# Reshaping a nanobody against an HxlR-type helix-turn-helix protein

A lone histidine, set on a loop beside helices crowded with glutamate and aspartate, marks this site on an HTH hxlR-type domain-containing protein from Halobacteriales. The binder was a nanobody, numbered here sequentially along its chain, as is the target. Every structure and binding outcome below was predicted by computer, and none was measured.

Target: MHSAVDEVVCPKRSLEILDYLSEHDESNFSTIEDAVPTSSDVVTERLETLQEYGLVEREERSSRNVRYSLTQDGETFLTHLEEVDEFLQNSRGD

Starting nanobody: EVQLVESGGGVVQPGGSLRLSCVASRIVSRLLIIAWYRQTPGNQRDWLATITLIGRTGYADSVKGRFTVSRDNAKNTVYLQMNSLRPEDTALYYCRDKVRDYWGQGTLVTVSS

Backbone model:
């Protein structure tokens, strides 16, 4: 299956990056890399995909000050995922 | 139109505590991803803490360990517990729904001896 959801949700560490960015106002690359243990290349690729879908914003304030944050679409997307999580919890009868 | 309402601000001595509340107006059916900010005159709003729908949290370094954000979904309310308050915490405090970009009017916190 090659749906947009698959491209965002299924890649390794993609959801962990989204979760981290939802919990923080903005983050630089090294902070994300420390929070999500994988290679720098994987983090870069995941952030590029999330930016392509408009879920993450990259802001270059200076050559040494690049910040990542969720866009409003990113916040909405995460809310939908959390609503699905609640639905599944309720279906289990908890 | 104001969609969120903060309350619980006031005057407190250094070292004291306050608990702020963020509630939805009647138009807003559910608080989603809620963040707290504060602002002093002439400055931009500073992010303090975020809580997601299912309760994931994050904090700015300046308040980590002193402030705790929490939510009670049955009451559709988000709280900011502020402990060990300092004079530099004096500010107007806002809650924001990050998904819909709703803001409250702000509640004033004054920390002075």
């Amino acid at each position: 299956m090659h749906s947009a959801v698959d491209e965002v949700v299924c890649p390794k560490r993609s959801l962990e990056i989204l979760d981290y960015l939802s919990e923080h106002d903005e983050s630089n690359f090294s902070t994300i890399e420390d929070a999500v243990p994988t290679s720098s290349d994987v983090v870069t690729e995941r952030l590029e995909t999330l930016q392509e879908y408009g879920l993450v914003e990259r802001e270059e304030r200076s050559s040494r000050n690049v910040r990542y944050s969720l866009t409003q679409d990113g916040e909405t997307f995460l809310t939908h995922l959390e609503e699905v999580d609640e639905f599944l919890q309720n279906s289990r009868g908890d | 139109e104001v969609q969120l309402v903060e309350s619980g601000g006031g005057v407190v001595q250094p070292g004291g505590s306050l608990r702020l509340s963020c509630v939805a107006s009647r138009i807003v059916s559910r608080l989603l991803i809620i963040a707290w900010y504060r602002q002093t005159p002439g400055n931009q709003r500073d992010w303090l803490a975020t809580i997601t729908l299912i309760g994931r949290t994050g904090y700015a370094d300046s308040v980590k360990g002193r402030f705790t954000v929490s939510r009670d979904n049955a009451k559709n309310t988000v709280y900011l517990q502020m402990n060990s308050l300092r004079p530099e915490d004096t500010a107007l405090y806002y809650c924001r729904d990050k998904v819909r970009d709703y803001w409250g009017q702000g509640t004033l916190v004054t920390v002075s001896s």

In the starting model, the binder's R30 in CDR1 formed a salt bridge with target E86, and framework W47 rested on the target's histidine, H24, and its neighbor D25. CDR2 reached target D19, E23, E82 and E86, while CDR3 met Q72, E75 and T76. Each round mutated the best design so far, called the template.

## Round 1

T52V and T57Y in CDR2, with R100H in CDR3, were predicted to be highly damaging. The binder's T52 had hydrogen-bonded to target E82, which valine's side chain cannot do, while the other positions only grazed the target. No reliable pose emerged, and no single mutation could be blamed.

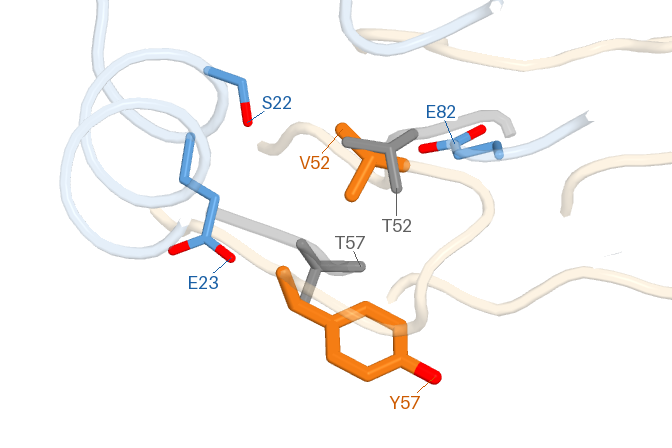
T52V and T57Y near target S22, E23 and E82, with old side chains gray, new ones orange and target residues blue. Dashes in these pictures mark polar contacts in a single prediction; only those that persist from model to model count as bonds in the text.

## Round 2

The CDR2 mutations L53K, I54R and Y59K scored far below the template. The binder's L53 and I54 had lain against target E82 and E86, with backbone hydrogen bonds to E82. The variant found no convincing placement, suggesting that an acidic surface does not welcome positive charge everywhere.

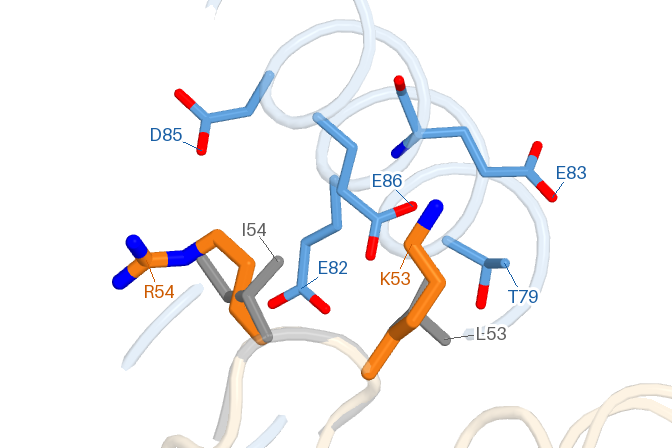
I54R and L53K laid onto the earlier pose, near target E82, D85 and E86.

## Round 3

I54T with R100Q was predicted to be damaging. Threonine offers less nonpolar surface than the isoleucine that had covered target E82 and E86, and glutamine removed a charge near target Q72. Either might have mattered, as the pose was too uncertain to interpret.

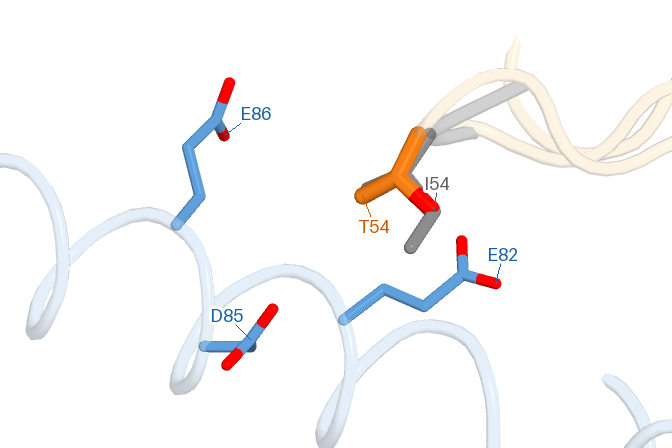
I54T beside target E82, D85 and E86.

## Round 4

T52R, made alone, was predicted to be advantageous and became the template. Threonine had hydrogen-bonded only to target E82, whereas arginine formed salt bridges with D19, E23 and E82. Its long, positive side chain apparently suited this cluster of carboxylates, outweighing the loss of the binder's L32 packing on target T79 and of its backbone bonds from positions 53 and 54.

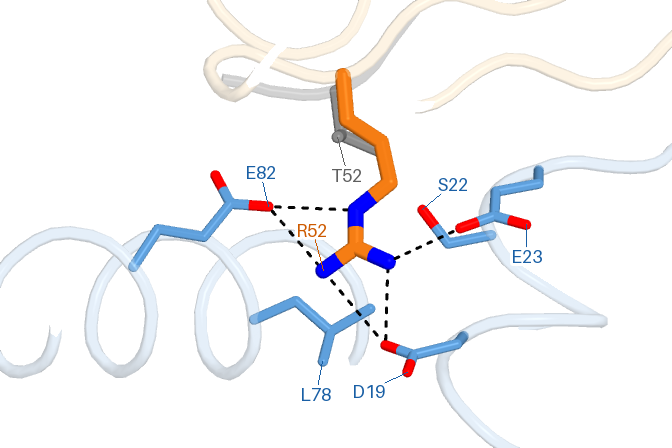
T52R among target D19, S22, E23 and E82.

## Round 5

R100Y and D101N in CDR3 were predicted to be tolerated, without improving on the template. Both positions merely brushed target Q72 before and after, although the binder's L32 regained its packing on target T79. The pair was not kept.

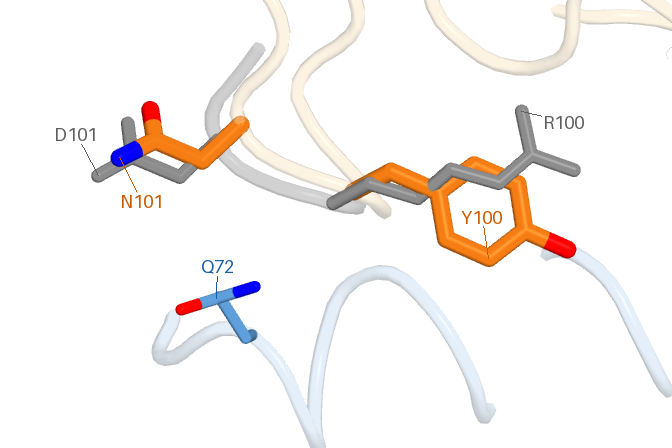
D101N and R100Y near target Q72.

## Round 6

With T50A and G58S in CDR2, the design scored well below the template. The binder's T50 had packed on target E23, and G58 lay at the edge of E23 and H24. Trimming one and enlarging the other may have spoiled the fit, but no dependable pose was available to show it.

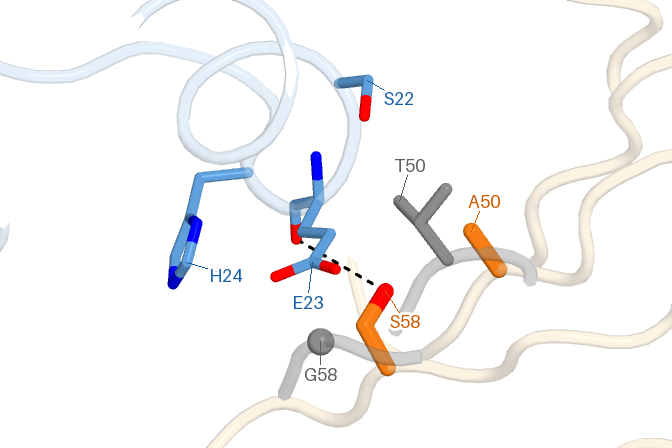
G58S and T50A near target S22, E23 and H24.

## Round 7

L32A, R56H and D101S together were predicted to be damaging. The binder's R56 had formed a salt bridge with target E23, which the mostly uncharged histidine reduced to a hydrogen bond. That plausibly cost more than the new S101 gained by bonding to target Q72. Position 32 remained at the margin of target T79.

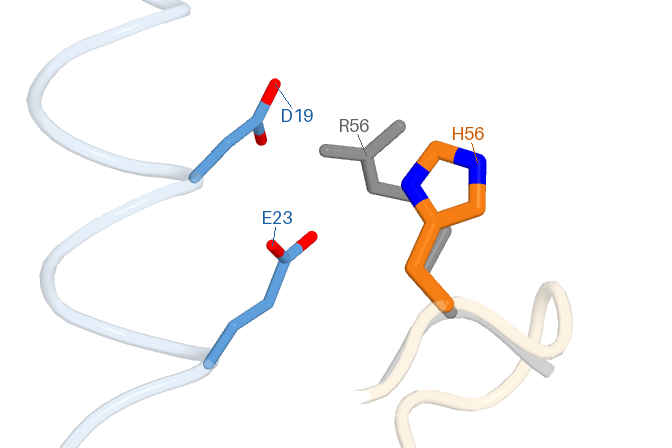
R56H beside target D19 and E23.

## Round 8

I54L with D101N scored above the template and replaced it. Isoleucine had packed on target E82 alone, while leucine also reached E86 and restored the backbone bond to E82. The binder's R56 recovered a salt bridge with target D19. N101 still only skimmed target Q72, so leucine's shape seemed the likelier cause, though neither mutation was tested alone.

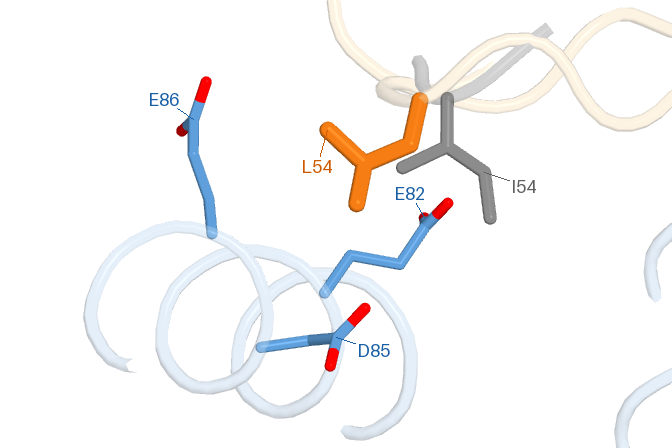
I54L against target E82, D85 and E86.

## Round 9

The CDR3 pair V99N and N101M was predicted to be severely damaging. The binder's V99 had packed on target E75 and T76, with its backbone bonded to Q72. A small polar side chain may have fitted poorly there, but the uncertain pose left methionine's role unresolved.

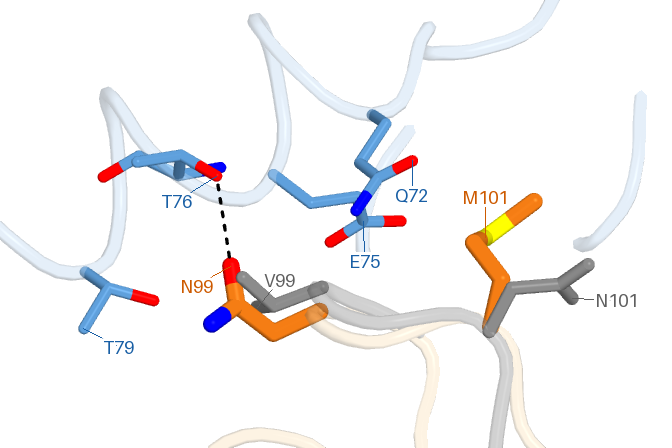
V99N and N101M near target Q72, E75, T76 and T79.

## Round 10

L53V and K98Y scored far below the template. The binder's K98 had formed a salt bridge with target E75 and a hydrogen bond to the S22 backbone. Tyrosine removed that charge, while valine shortened a side chain resting on target E82. No credible complex was modelled.

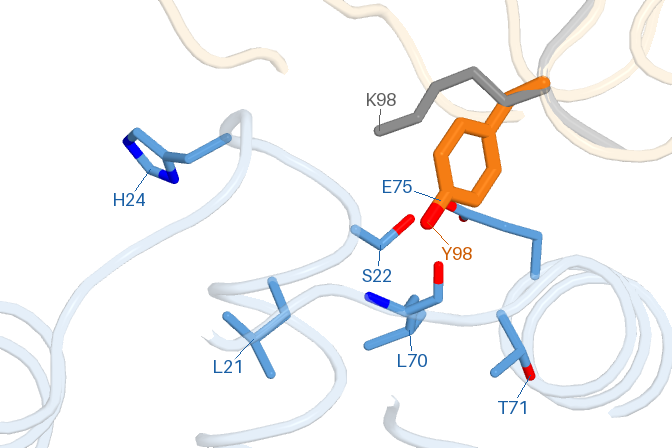
K98Y laid onto the earlier pose, near target S22, H24 and E75.

## Round 11

Combining L53I, V99A and R100Y was predicted to be damaging. Isoleucine preserved the packing on target E82, and tyrosine stayed peripheral. Alanine kept the backbone bond to target Q72 but shifted from E75 and T76 to T79. The binder also lost I33's packing on E75, L54's on E82 and R56's salt bridge with D19, losses that new contacts elsewhere apparently failed to offset.

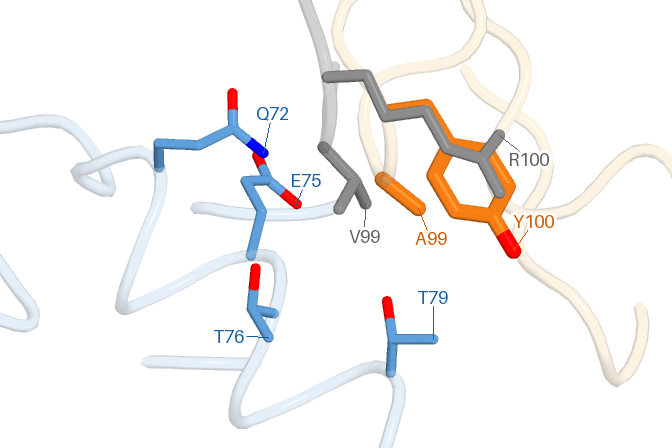
V99A and R100Y near target Q72, E75, T76 and T79.

## Round 12

A variant carrying L53I, L54D and V99G scored below the template. Isoleucine gained a backbone bond to target E82, but aspartate lost leucine's contacts with E82 and E86, perhaps through charge repulsion. Glycine made backbone bonds to target Q72 and T76 but had no side chain to pack.

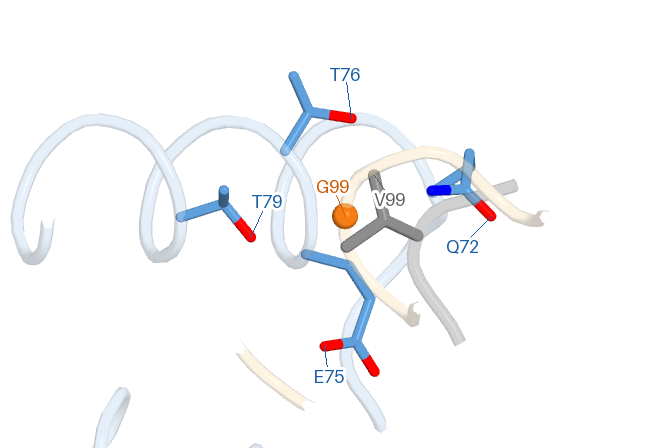
V99G near target Q72, E75, T76 and T79.

## Round 13

On its own, I33R in CDR1 was predicted to be strongly damaging. Isoleucine had packed on target E75, whereas arginine formed salt bridges with E75 and E82 and hydrogen bonds to T79 and the E75 backbone. The binder's L54 lost its backbone bond to E82, and K98 its bond to S22, but the contacts did not explain so large a drop.

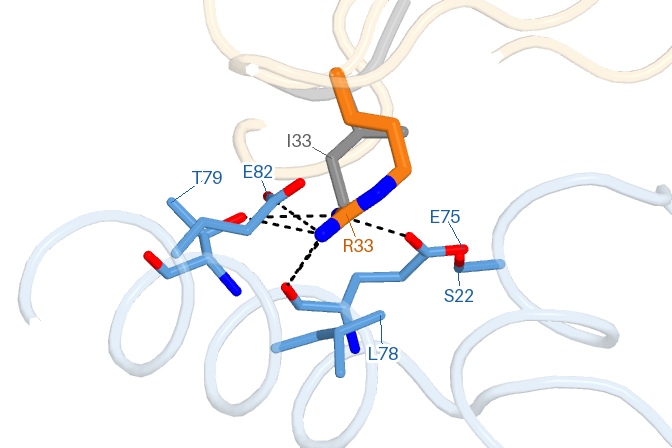
I33R among target E75, L78, T79 and E82.

## Round 14

Pairing L32F with I33R was predicted to be tolerated, scoring level with the template, which stayed. Arginine again bridged target E75 and E82, while phenylalanine extended leucine's packing from T79 to E83. Given the previous round, the ring seemed to help the interface accommodate arginine.

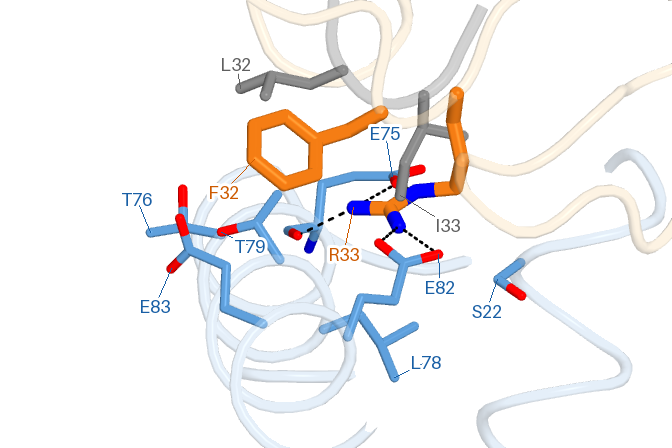
I33R and L32F near target E75, T79, E82 and E83.

## Round 15

L32F alone was predicted to be tolerated, with no clear gain, and was not kept. Like leucine, phenylalanine packed only on target T79. Its reach to E83 therefore seemed to depend on arginine next door.

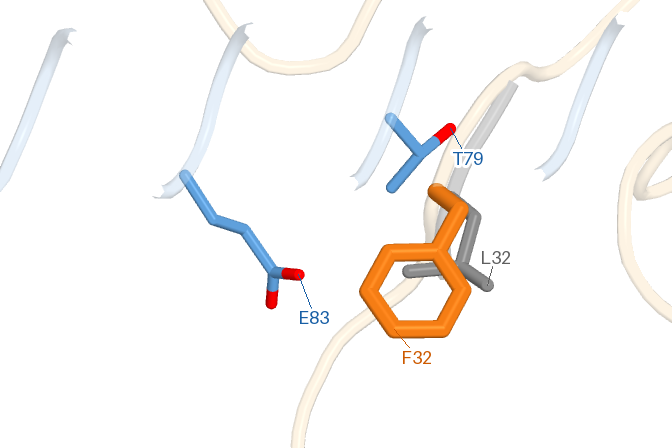
L32F beside target T79 and E83.

## Round 16

L32F, I33R and V99H were together predicted to be advantageous and formed the new template. Histidine kept valine's backbone bond to target Q72 and traded packing on E75 and T76 for packing and a hydrogen bond at T79. The binder's R33 bridged target E75 and E82 and lay against L78, while F32 covered T79 and E83. Only V99H distinguished this design from round 14, so histidine earned the credit in this background, probably by engaging T79.

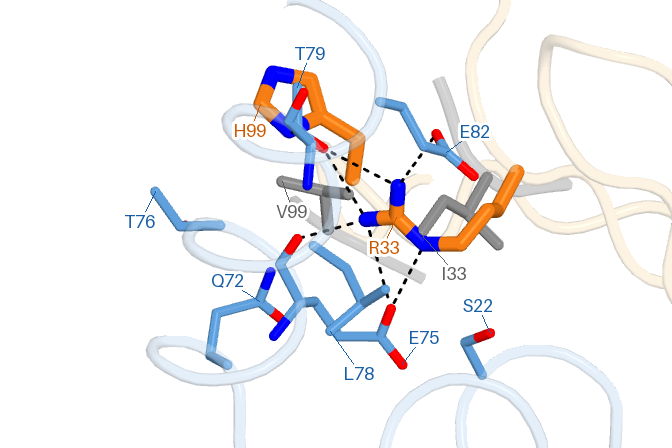
I33R and V99H near target Q72, E75, L78, T79 and E82.

## Round 17

Y59T and R100N scored above the template and were carried forward. The binder's position 59 only grazed target H24, and position 100 had no stable contact, before or after. The contacts did not account for this gain.

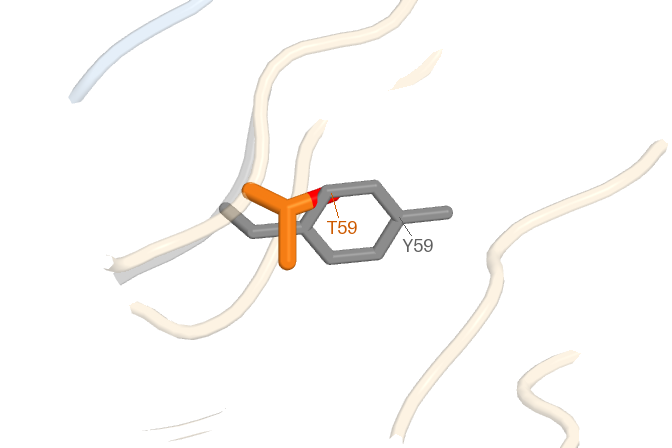
Y59T, with no target residue close enough to be drawn.

## Round 18

F32W with R56Q was predicted to be damaging. Tryptophan added target E82 to phenylalanine's contacts, but the binder's R33 and L53 stopped packing there, suggesting crowding. Glutamine gave up arginine's salt bridge with target E23, as histidine had in round 7.

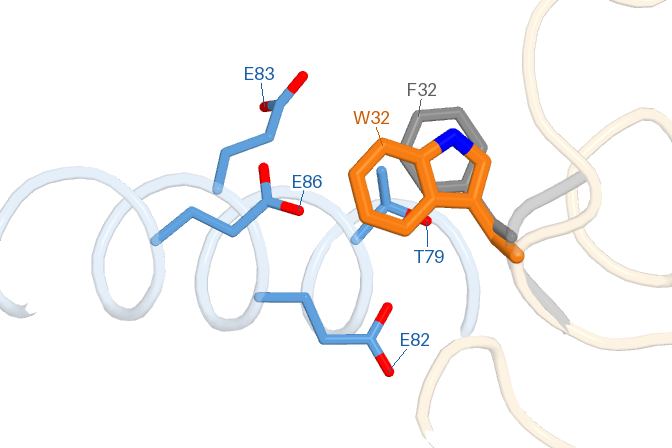
F32W near target T79, E82, E83 and E86.

## Round 19

R33E and T57A scored far below the template. The binder's T57 had scarcely met target E23, whereas R33 had paired with target E75 and E82. No trustworthy pose remained, and repulsion from the reversed charge was the likelier, though unproven, cause.

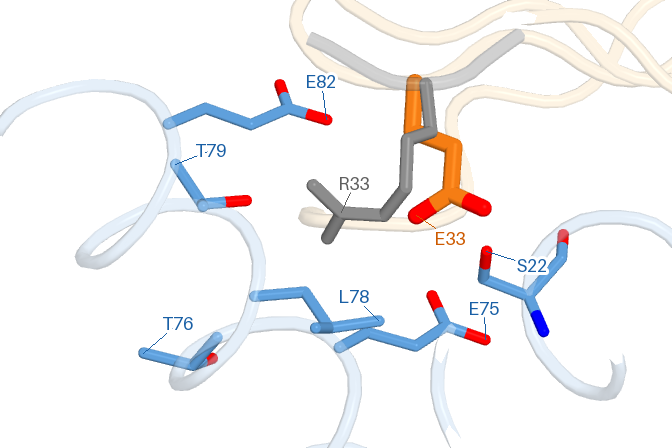
R33E near target E75, T79 and E82.

## The resulting design

The best design came from round 17 and scored far above the start, with a confidently predicted interface. It carried L32F, I33R, T52R, I54L, Y59T, V99H, R100N and D101N.

Final nanobody: EVQLVESGGGVVQPGGSLRLSCVASRIVSRLFRIAWYRQTPGNQRDWLATIRLLGRTGTADSVKGRFTVSRDNAKNTVYLQMNSLRPEDTALYYCRDKHNNYWGQGTLVTVSS

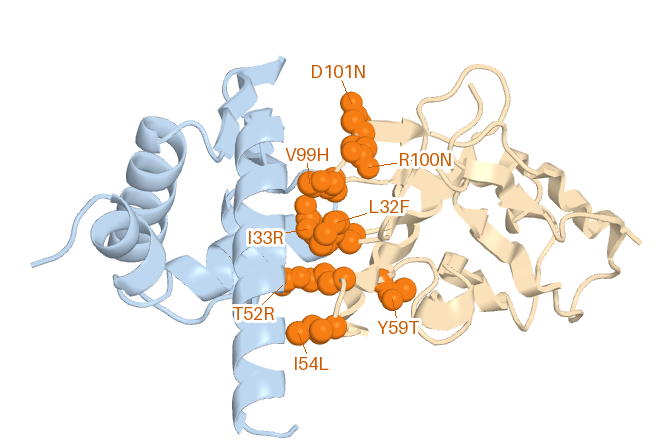
The final complex, with the target pale blue, the binder pale orange and side chains that differ from the start as orange spheres.

## What this target wants

The predictions favored long, positive side chains at particular binder positions: R52 among target D19, E23 and E82, R56 at E23, and K98 at E75. R33, bridging target E75 and E82, was favored only in company with F32 and H99, which both packed on target T79.

Around these charges, the models favored the binder's L53 on target E82 and L54 on D85 and E86, with T50 against E23. The binder's R30 and W47 held their contacts with target E86 and the H24 loop but were never varied.

The predictions disfavored variants with acidic residues at binder positions 33 or 54, without the charge at 56 or 98, with charged or polar residues replacing the nonpolar pair at 53 and 54, or with alanine, glycine or asparagine at 99. All of these came with other mutations, so they are cautions rather than isolated effects. Overall, the models favored positive charge that reached specific carboxylates and had well-packed neighbors.